Biochemist: This site, on an ASCH domain-containing protein from a marine sediment metagenome, mixes aromatic rings and prolines with charged side chains. How does a 93-residue minibinder cover the greasy parts without stranding polar groups away from water?

The target: MALENWVKLPVGKVVCMRFKEYRVTPREITDPFWKTPRTVESLLFLVSHVDGKPVDKTFSVVSEKLALEFKPYLEDGSYRGYEWCLVKDAPGFVAPRIAKRTRI

The starting binder: SAEARLRRLQRRFIRRTDRFIDAVRRTPGASPEGLRSLERGRRELSRALREGRLPRAVMDRIHEQMYRVLVDDMASDDVNENVAELFAHDDDQ

Computed backbone of the complex, before any changes:
Amino acid sequence: MALENWVKLPVGKVVCMRFKEYRVTPREITDPFWKTPRTVESLLFLVSHVDGKPVDKTFSVVSEKLALEFKPYLEDGSYRGYEWCLVKDAPGFVAPRIAKRTRI
Amino acid sequence: SAEARLRRLQRRFIRRTDRFIDAVRRTPGASPEGLRSLERGRRELSRALREGRLPRAVMDRIHEQMYRVLVDDMASDDVNENVAELFAHDDDQ
């Protein structure tokens, strides 16, 4: 898989995605001050569409709060039946939020 | 000396804590409980230093809370770049 083949969320722009698969995968959060990085779980989606256009990209959710919003739709596969519209409200540390969930 | 090195590390930790708290304040949707806990820890750190006590336990609690807030509320796929940028000019003499 090519690096940086991932969906970007420009600040203030709603980006609508459809997902075909997910997995939970470890990711390191680096703290160069203490030299003790921490491994956290992230939710990784394979993205089939962005704003209605077919793509082959990924989207990663590290925020626990956002991941919990997806969780009820994951095990039964129902997440595939929705278009998920997300927005990053500000630059920097702001996690994306779900602006709209629309049944396909 | 060991004492001088310790004081430099403490000053860096204080600056990074203050910068992180400011970033949390600017983050829409960040947990109010997380911010309050960081601010309380920061006040406890100041108290320990005024009283001449070693602040290691307080610093460890603040550090753990910073990670908790980061992961729960502030992480995106570019989180490591954001952490590096937040602390990029922390190398004062």

Structural biologist: The structures and binding effects, however believable, are all computed rather than measured. Each candidate carries swaps in the binder and is compared with the baseline, the best design so far.

Biochemist: Tell me whether Ala23Ile, Leu70Ile and Leu86Glu together affect binding.

Structural biologist: They aren't predicted to. Neither this candidate nor the start can be placed reliably on the target, so there are no contacts to interpret. The start remains the baseline.

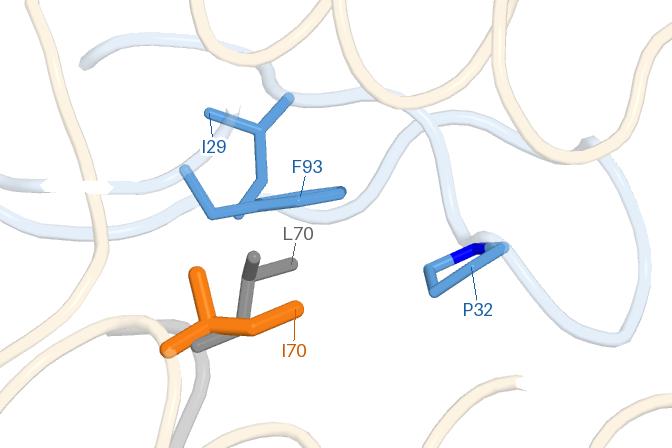
Leu70Ile with target Ile29, Pro32 and Phe93; close-ups show the old side chain gray, the new one orange and target residues blue. Here and below, any dashes link polar atoms that lie close in one sampled model; the text counts only contacts that most of the models share.

Biochemist: Is Ala23Asn a tighter or a looser binder than the baseline?

Structural biologist: Looser, by prediction. Asparagine generally suits a helix less well than alanine, which might matter in helix 1, but no trustworthy pose supports that.

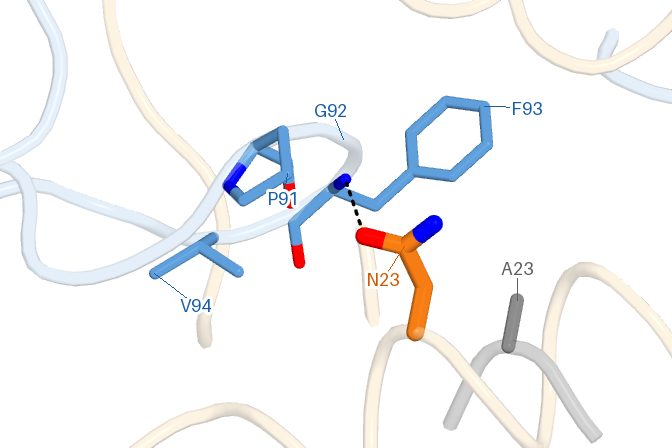
Ala23Asn with target Pro91, Gly92, Phe93 and Val94.

Biochemist: Might Ala23Phe with Asn80Asp bind more poorly?

Structural biologist: Yes, poorer binding is expected. Helix 1 gains a ring and helix 4 a negative charge, but with the placement unresolved, I can't blame either.

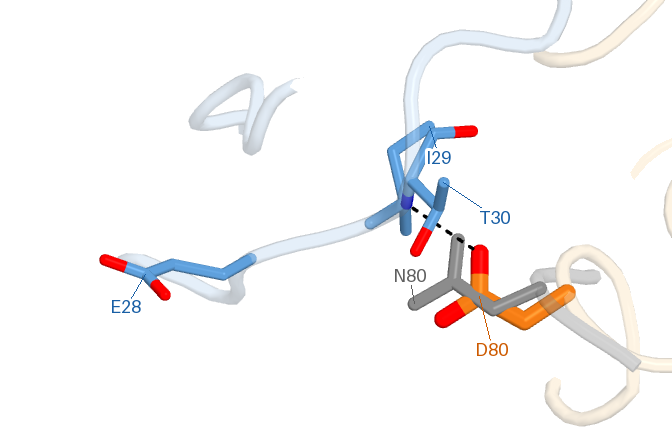
Asn80Asp with target Glu28, Ile29 and Thr30.

Biochemist: Tell me if His63Phe, Asp77Tyr and Val79Leu compromise binding.

Structural biologist: Yes, predicted binding suffers. All three make the binder greasier, yet it still finds no definite seat, so the cause is unclear.

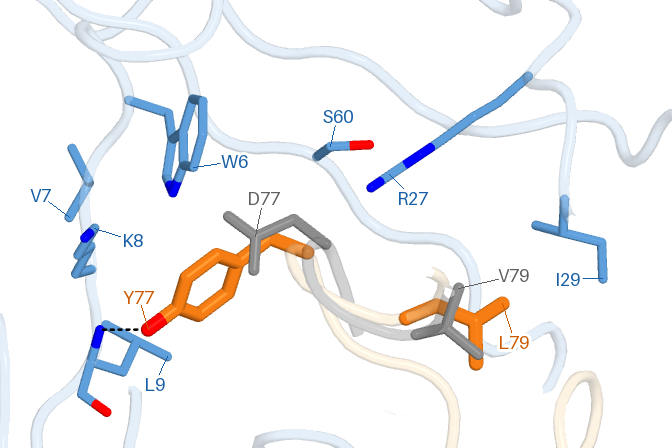
Asp77Tyr and Val79Leu with target Trp6, Lys8, Leu9, Arg27 and Ile29.

Biochemist: Where does the candidate with Phe13Met, Val71Thr and Asp72Asn land?

Structural biologist: On par with the baseline, as modelled. Removing a ring from helix 1 and putting neutral polar groups on helix 3 leaves the docking uncertain. No swap so far is kept.

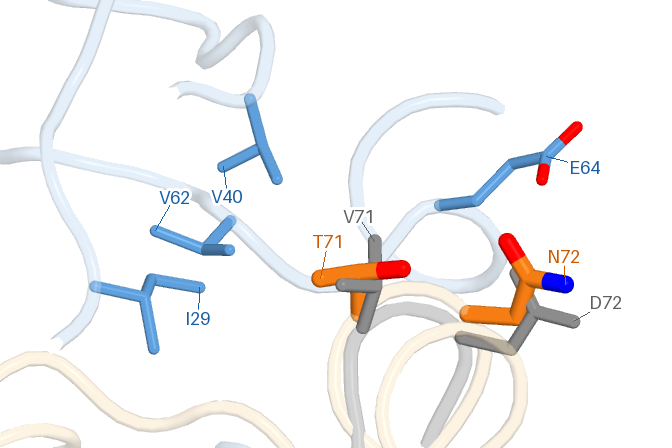
Val71Thr and Asp72Asn with target Ile29, Val40, Val62 and Glu64.

Biochemist: Do Tyr67Phe, Leu70Phe and Ala75Leu affect binding?

Structural biologist: They seem to: predicted binding improves, and a credible pose appears. On helix 3, Phe67 lies against target Ile29, Asp31, Pro32, Arg38 and Val40, while Phe70 meets target Ile29 and Pro32. In the following loop, Leu75 reaches target Phe59, Val61 and Pro96. Covering this largely nonpolar surface probably helps, though no swap earns the credit alone. All three enter the baseline.

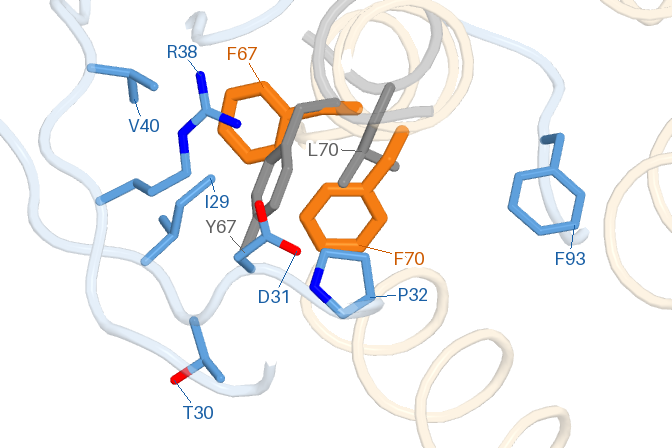
Tyr67Phe and Leu70Phe with target Ile29, Pro32, Arg38, Val40 and Phe93.

Biochemist: Is Phe67Met tighter or looser than that?

Structural biologist: Looser, the prediction says. The ring's seat between target Ile29, Pro32 and Val40 gives way to an uncertain pose. I infer that a flat, rigid hydrocarbon fits there better than a flexible chain. Phe67 stays.

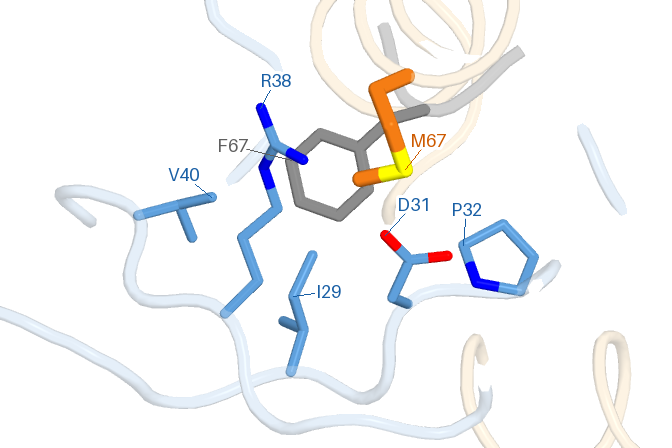
Phe67Met with target Ile29, Asp31, Pro32, Arg38 and Val40.

Biochemist: Would you expect Met74Phe, Asp77Pro and Asn82Glu to bind more poorly?

Structural biologist: No; this candidate is predicted to bind far better, and becomes the baseline. Met74 lies against target Ile29 and Val62, whereas Phe74 meets target Phe93. In the loop, Asp77 only grazes the target, but Pro77 rests on target Trp6 and Pro96, its backbone hydrogen-bonded to target Arg27. On helix 4, Glu82 turns a marginal contact into a salt bridge with target Lys88 and packing against target Gly92 and Phe93. Helix 1 gains packing on target Pro32, Phe33 and Trp34, although some hydrogen bonds are lost. Broader nonpolar coverage may explain the gain, but the swaps can't be separated.

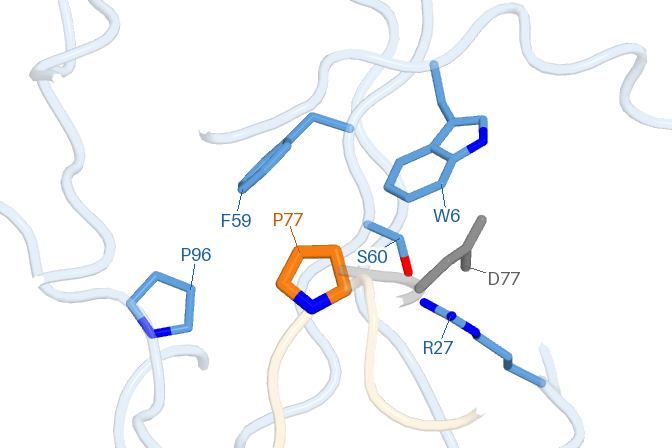
Asp77Pro with target Trp6, Arg27 and Pro96, the old binder overlaid on the new pose.

Biochemist: Tell me if Ala23Lys, Gly29Ala and Glu82Arg compromise binding.

Structural biologist: Yes, severely in the prediction, so they are dropped. Lys23 gives up alanine's contact with target Phe93, Arg82 loses the bridge to target Lys88, and binder position 29 stays peripheral. The pose shifts, costing helix 1 packing on target Phe33 and Trp34. Repulsion between Arg82 and that target lysine could contribute.

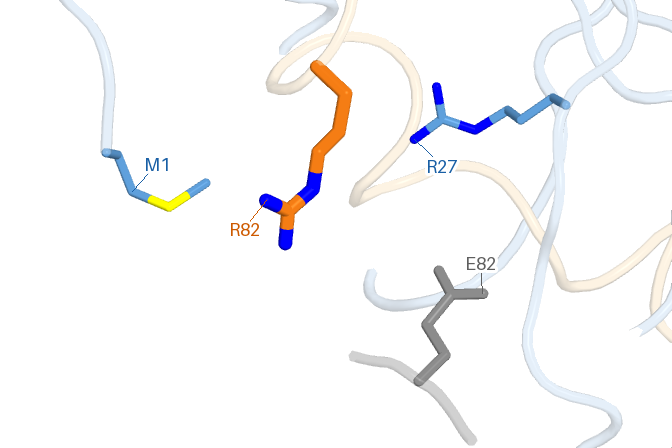
Glu82Arg with target Met1 and Arg27, the old binder overlaid on the new pose.

Biochemist: Where does Leu75Ala land relative to the baseline?

Structural biologist: Above it in predicted binding, so alanine returns and is kept. This loop position still touches target Val62 but releases target Ile29. Elsewhere, binder Pro77 gains target Phe59, binder Thr27 gains target Val94, and binder Arg16 hydrogen-bonds to the backbone of target Trp34. Perhaps less bulk lets the binder settle. A swap from a winning group can still be worth undoing.

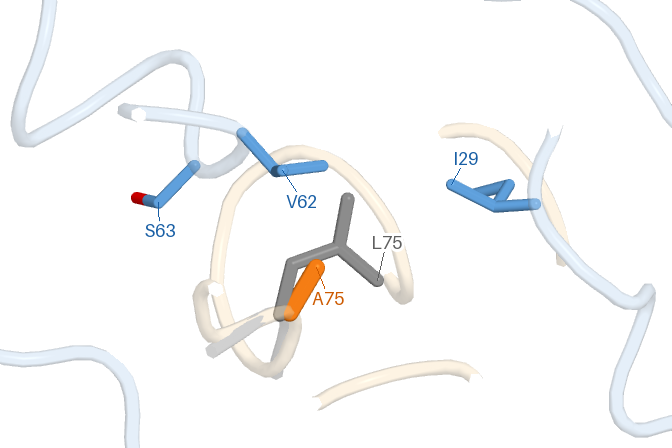
Leu75Ala with target Ile29, Val62 and Ser63.

Biochemist: Do Pro28Leu, Glu64Asp and Ala75Val change binding?

Structural biologist: They don't appear to in the model, and the baseline stands. Asp64 preserves the salt bridge to target Arg38, and Val75 still meets target Val62. Leu28 only brushes target Ala90, where proline sits snugly. Gains and losses elsewhere may cancel.

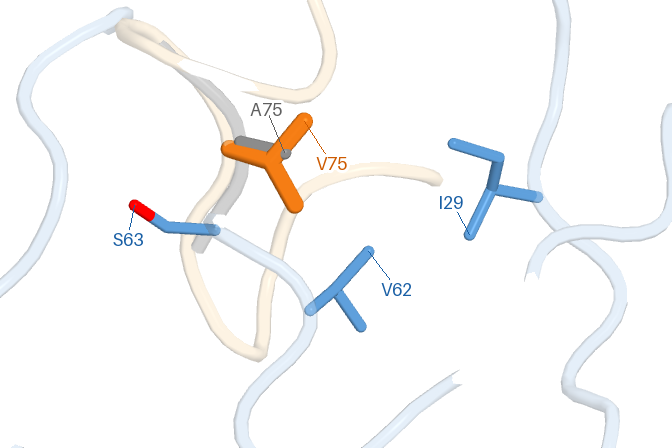
Ala75Val with target Ile29, Val62 and Ser63.

Biochemist: Is Phe74Met with Pro77Tyr tighter or looser?

Structural biologist: Tighter, as computed, and both swaps carry forward. Met74 keeps the contact with target Phe93. Tyr77 retains the backbone hydrogen bond to target Arg27 and the contact with target Phe59, but trades target Ser60 and Pro96 for Lys8 and Leu9. It also hydrogen-bonds to that leucine's backbone. A long ring with a polar tip plausibly suits this spot, though its effect isn't isolated.

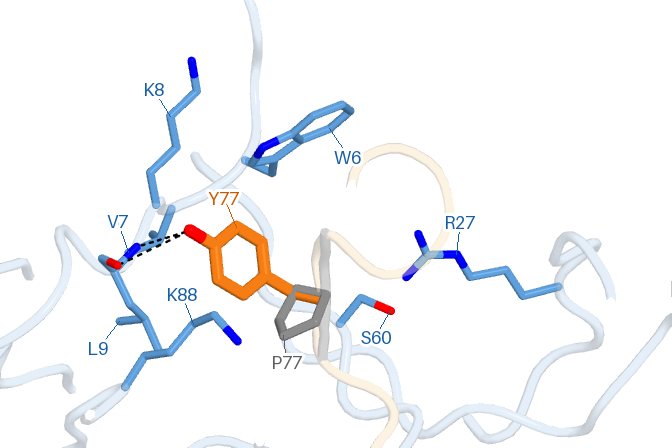
Pro77Tyr with target Trp6, Lys8, Leu9 and Arg27.

Biochemist: Might Arg12His with Tyr77Phe bind more poorly?

Structural biologist: Yes, weaker binding is expected, and neither is kept. His12 rests on target Trp34 as arginine does. Phe77 lies against target Trp6, Lys8 and Arg27, but has no hydroxyl for the backbone of target Leu9. That suggests the hydrogen bond matters, although His12 may share the blame.

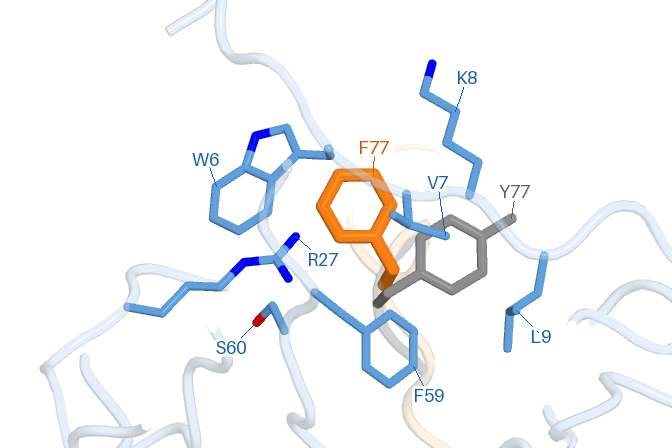
Tyr77Phe with target Trp6, Lys8, Leu9, Arg27 and Phe59.

Biochemist: Do Arg12Met, Arg16Glu and Ala30Pro compromise binding?

Structural biologist: Yes, modelled binding falls sharply, so the baseline holds. The contacts explain little: Met12 and Glu16 still meet target Trp34 and Phe33 respectively, and Pro30 remains at the fringe, though binder Thr27 loses target Phe93. Making helix 1 less positive or stiffening the next loop might be responsible.

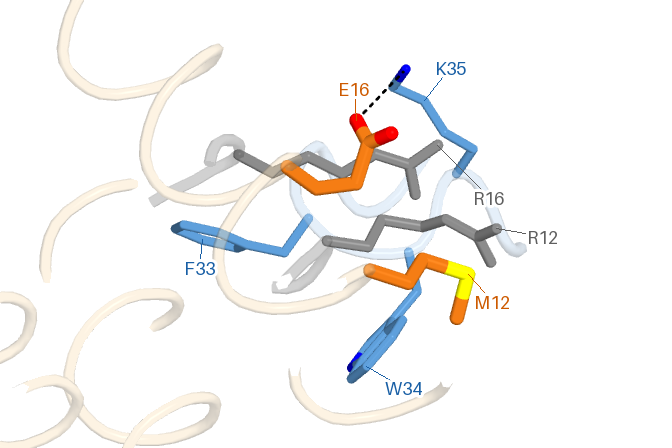
Arg16Glu and Arg12Met with target Phe33, Trp34 and Lys35.

Biochemist: Where do Leu38Phe, Phe67Tyr and Glu81Leu put the binder?

Structural biologist: Far below the baseline in the prediction, without a dependable pose. In the baseline, Leu38 and Glu81 hardly engage the target, while Phe67 nestles against target Ile29, Pro32 and Val40. An ill-fitting hydroxyl is therefore my suspect, but the other swaps could disturb the binder's own helices.

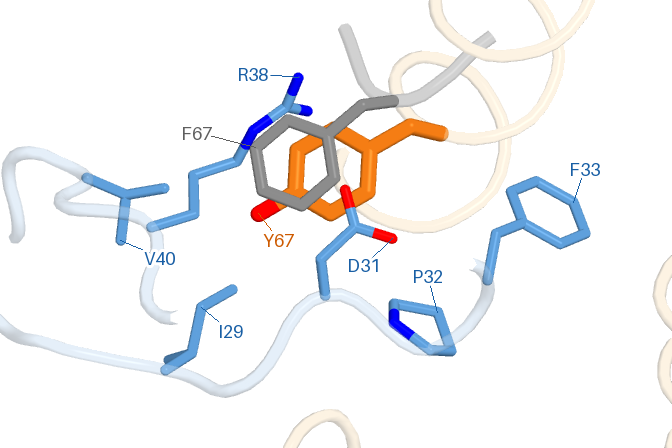
Phe67Tyr with target Ile29, Asp31, Pro32, Arg38 and Val40.

Biochemist: Tell me whether Phe13Ile with Asp78Val affects binding.

Structural biologist: It seems to: predicted binding weakens greatly, and both are discarded. Phe13 spans target Phe33 and Trp34, whereas Ile13 reaches only the tryptophan. Val78 gains target Trp6 but removes a loop charge that sits near target Lys88. Either loss could matter.

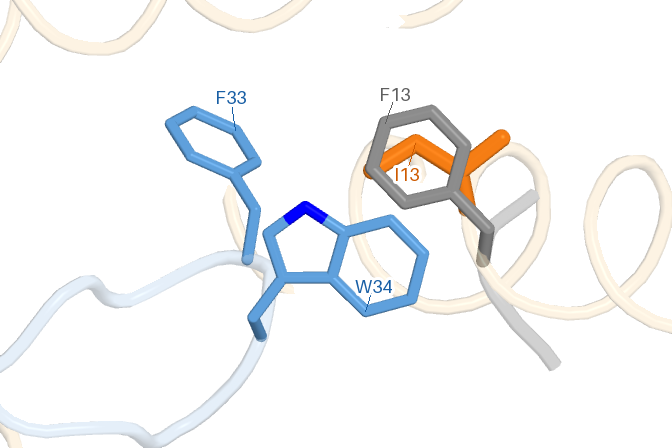
Phe13Ile with target Phe33 and Trp34.

Biochemist: Is His63Arg tighter or looser?

Structural biologist: Much looser, by prediction. On helix 3, His63 hydrogen-bonds to target Asp31 while lying against target Phe33 and Trp34. Arginine keeps only the tryptophan, the pose shifts, and helix 1 loses packing on both rings. A positive charge near aspartate sounds attractive, but a compact polar ring apparently fits better. His63 stays.

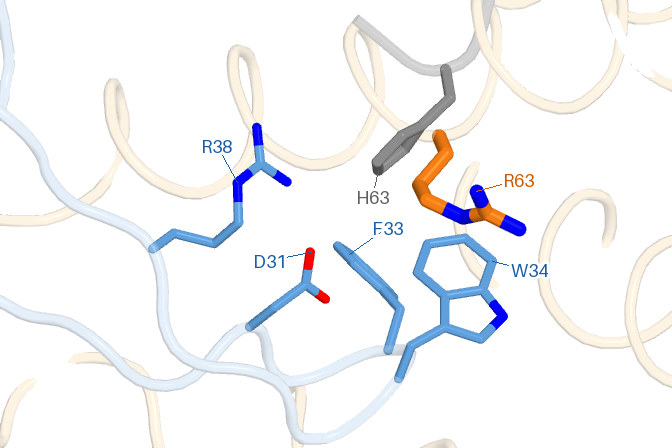
His63Arg with target Asp31, Phe33, Trp34 and Arg38.

Biochemist: Might Val83Lys bind more poorly?

Structural biologist: Yes, far poorer binding is expected, so valine remains. From helix 4 it contacts target Thr30, Pro32 and Phe93, while lysine merely skims the threonine. Binder Tyr77 also loses its hydrogen bond to target Leu9. This mostly nonpolar niche probably cannot house a long, charged chain.

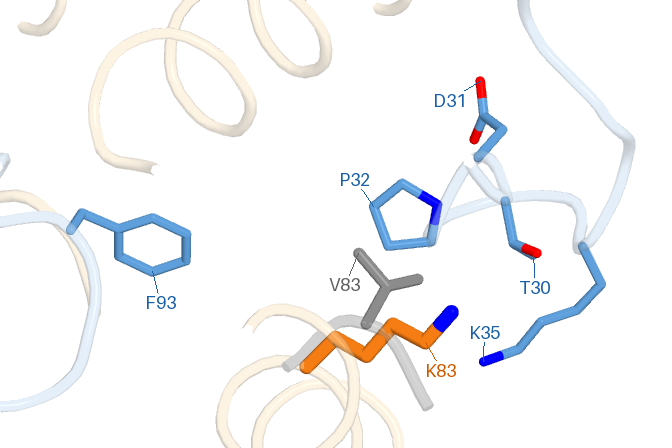
Val83Lys with target Thr30, Pro32 and Phe93.

Biochemist: Tell me if Glu64Met, Tyr77Arg and Glu82Val compromise binding.

Structural biologist: Yes, the computed loss is large, and the pose becomes uncertain. Met64 cannot form glutamate's salt bridge with target Arg38, Arg77 puts a positive charge where tyrosine lies against target Lys8, and Val82 replaces a side chain resting on target Gly92 and Phe93. A more positive binder may suit these basic surroundings badly, but no single cause is established.

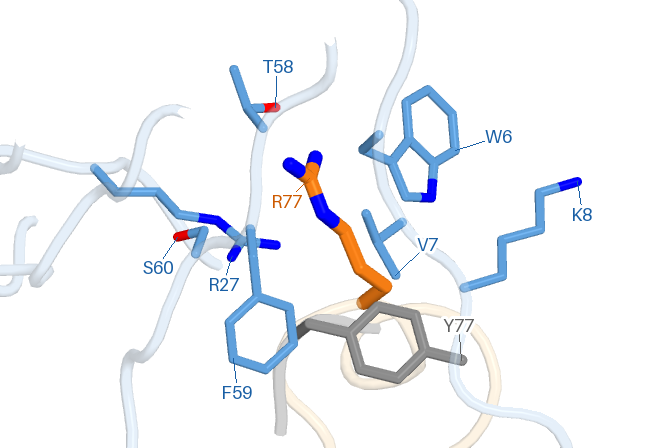
Tyr77Arg with target Trp6, Lys8, Arg27 and Phe59.

Biochemist: Which design comes out best?

Structural biologist: The baseline reached with Phe74Met and Pro77Tyr, which has a well-defined modelled interface and is predicted to bind far better than the start. Its net swaps are Tyr67Phe, Leu70Phe, Asp77Tyr and Asn82Glu.

Its sequence: SAEARLRRLQRRFIRRTDRFIDAVRRTPGASPEGLRSLERGRRELSRALREGRLPRAVMDRIHEQMFRVFVDDMASYDVNEEVAELFAHDDDQ

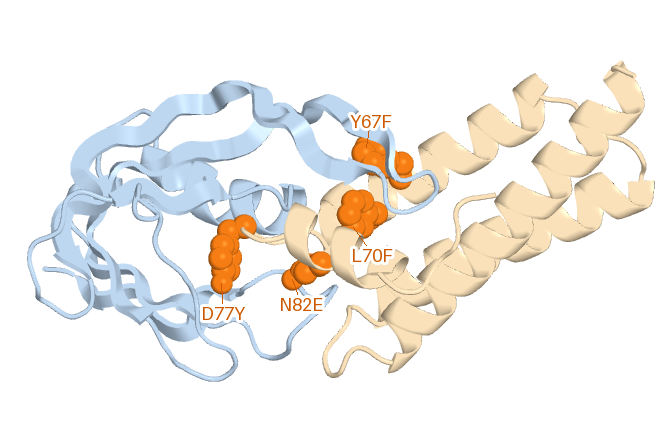
The final complex, with the target pale blue, the binder pale orange and side chains that differ from the start as orange spheres.

Biochemist: So what does this target want from a binder?

Structural biologist: The predictions favor nonpolar cover for target Pro32, Phe33, Trp34 and Phe93, supplied by binder residues including Phe13, Phe20, Phe70, Met74 and Val83. Single swaps give the firmest guidance on the binder: phenylalanine at 67, histidine at 63, a compact hydrophobe at 83, and alanine over leucine at 75. Grouped swaps suggest tyrosine at 77, bonding to the target's backbone, acids at 64 and 82, and keeping the arginines at 12 and 16.

They argue against long positive side chains at binder positions 63 and 83, and against methionine at 67. Less certainly, they disfavor tyrosine at 67 and positive charge at 23, 77 or 82.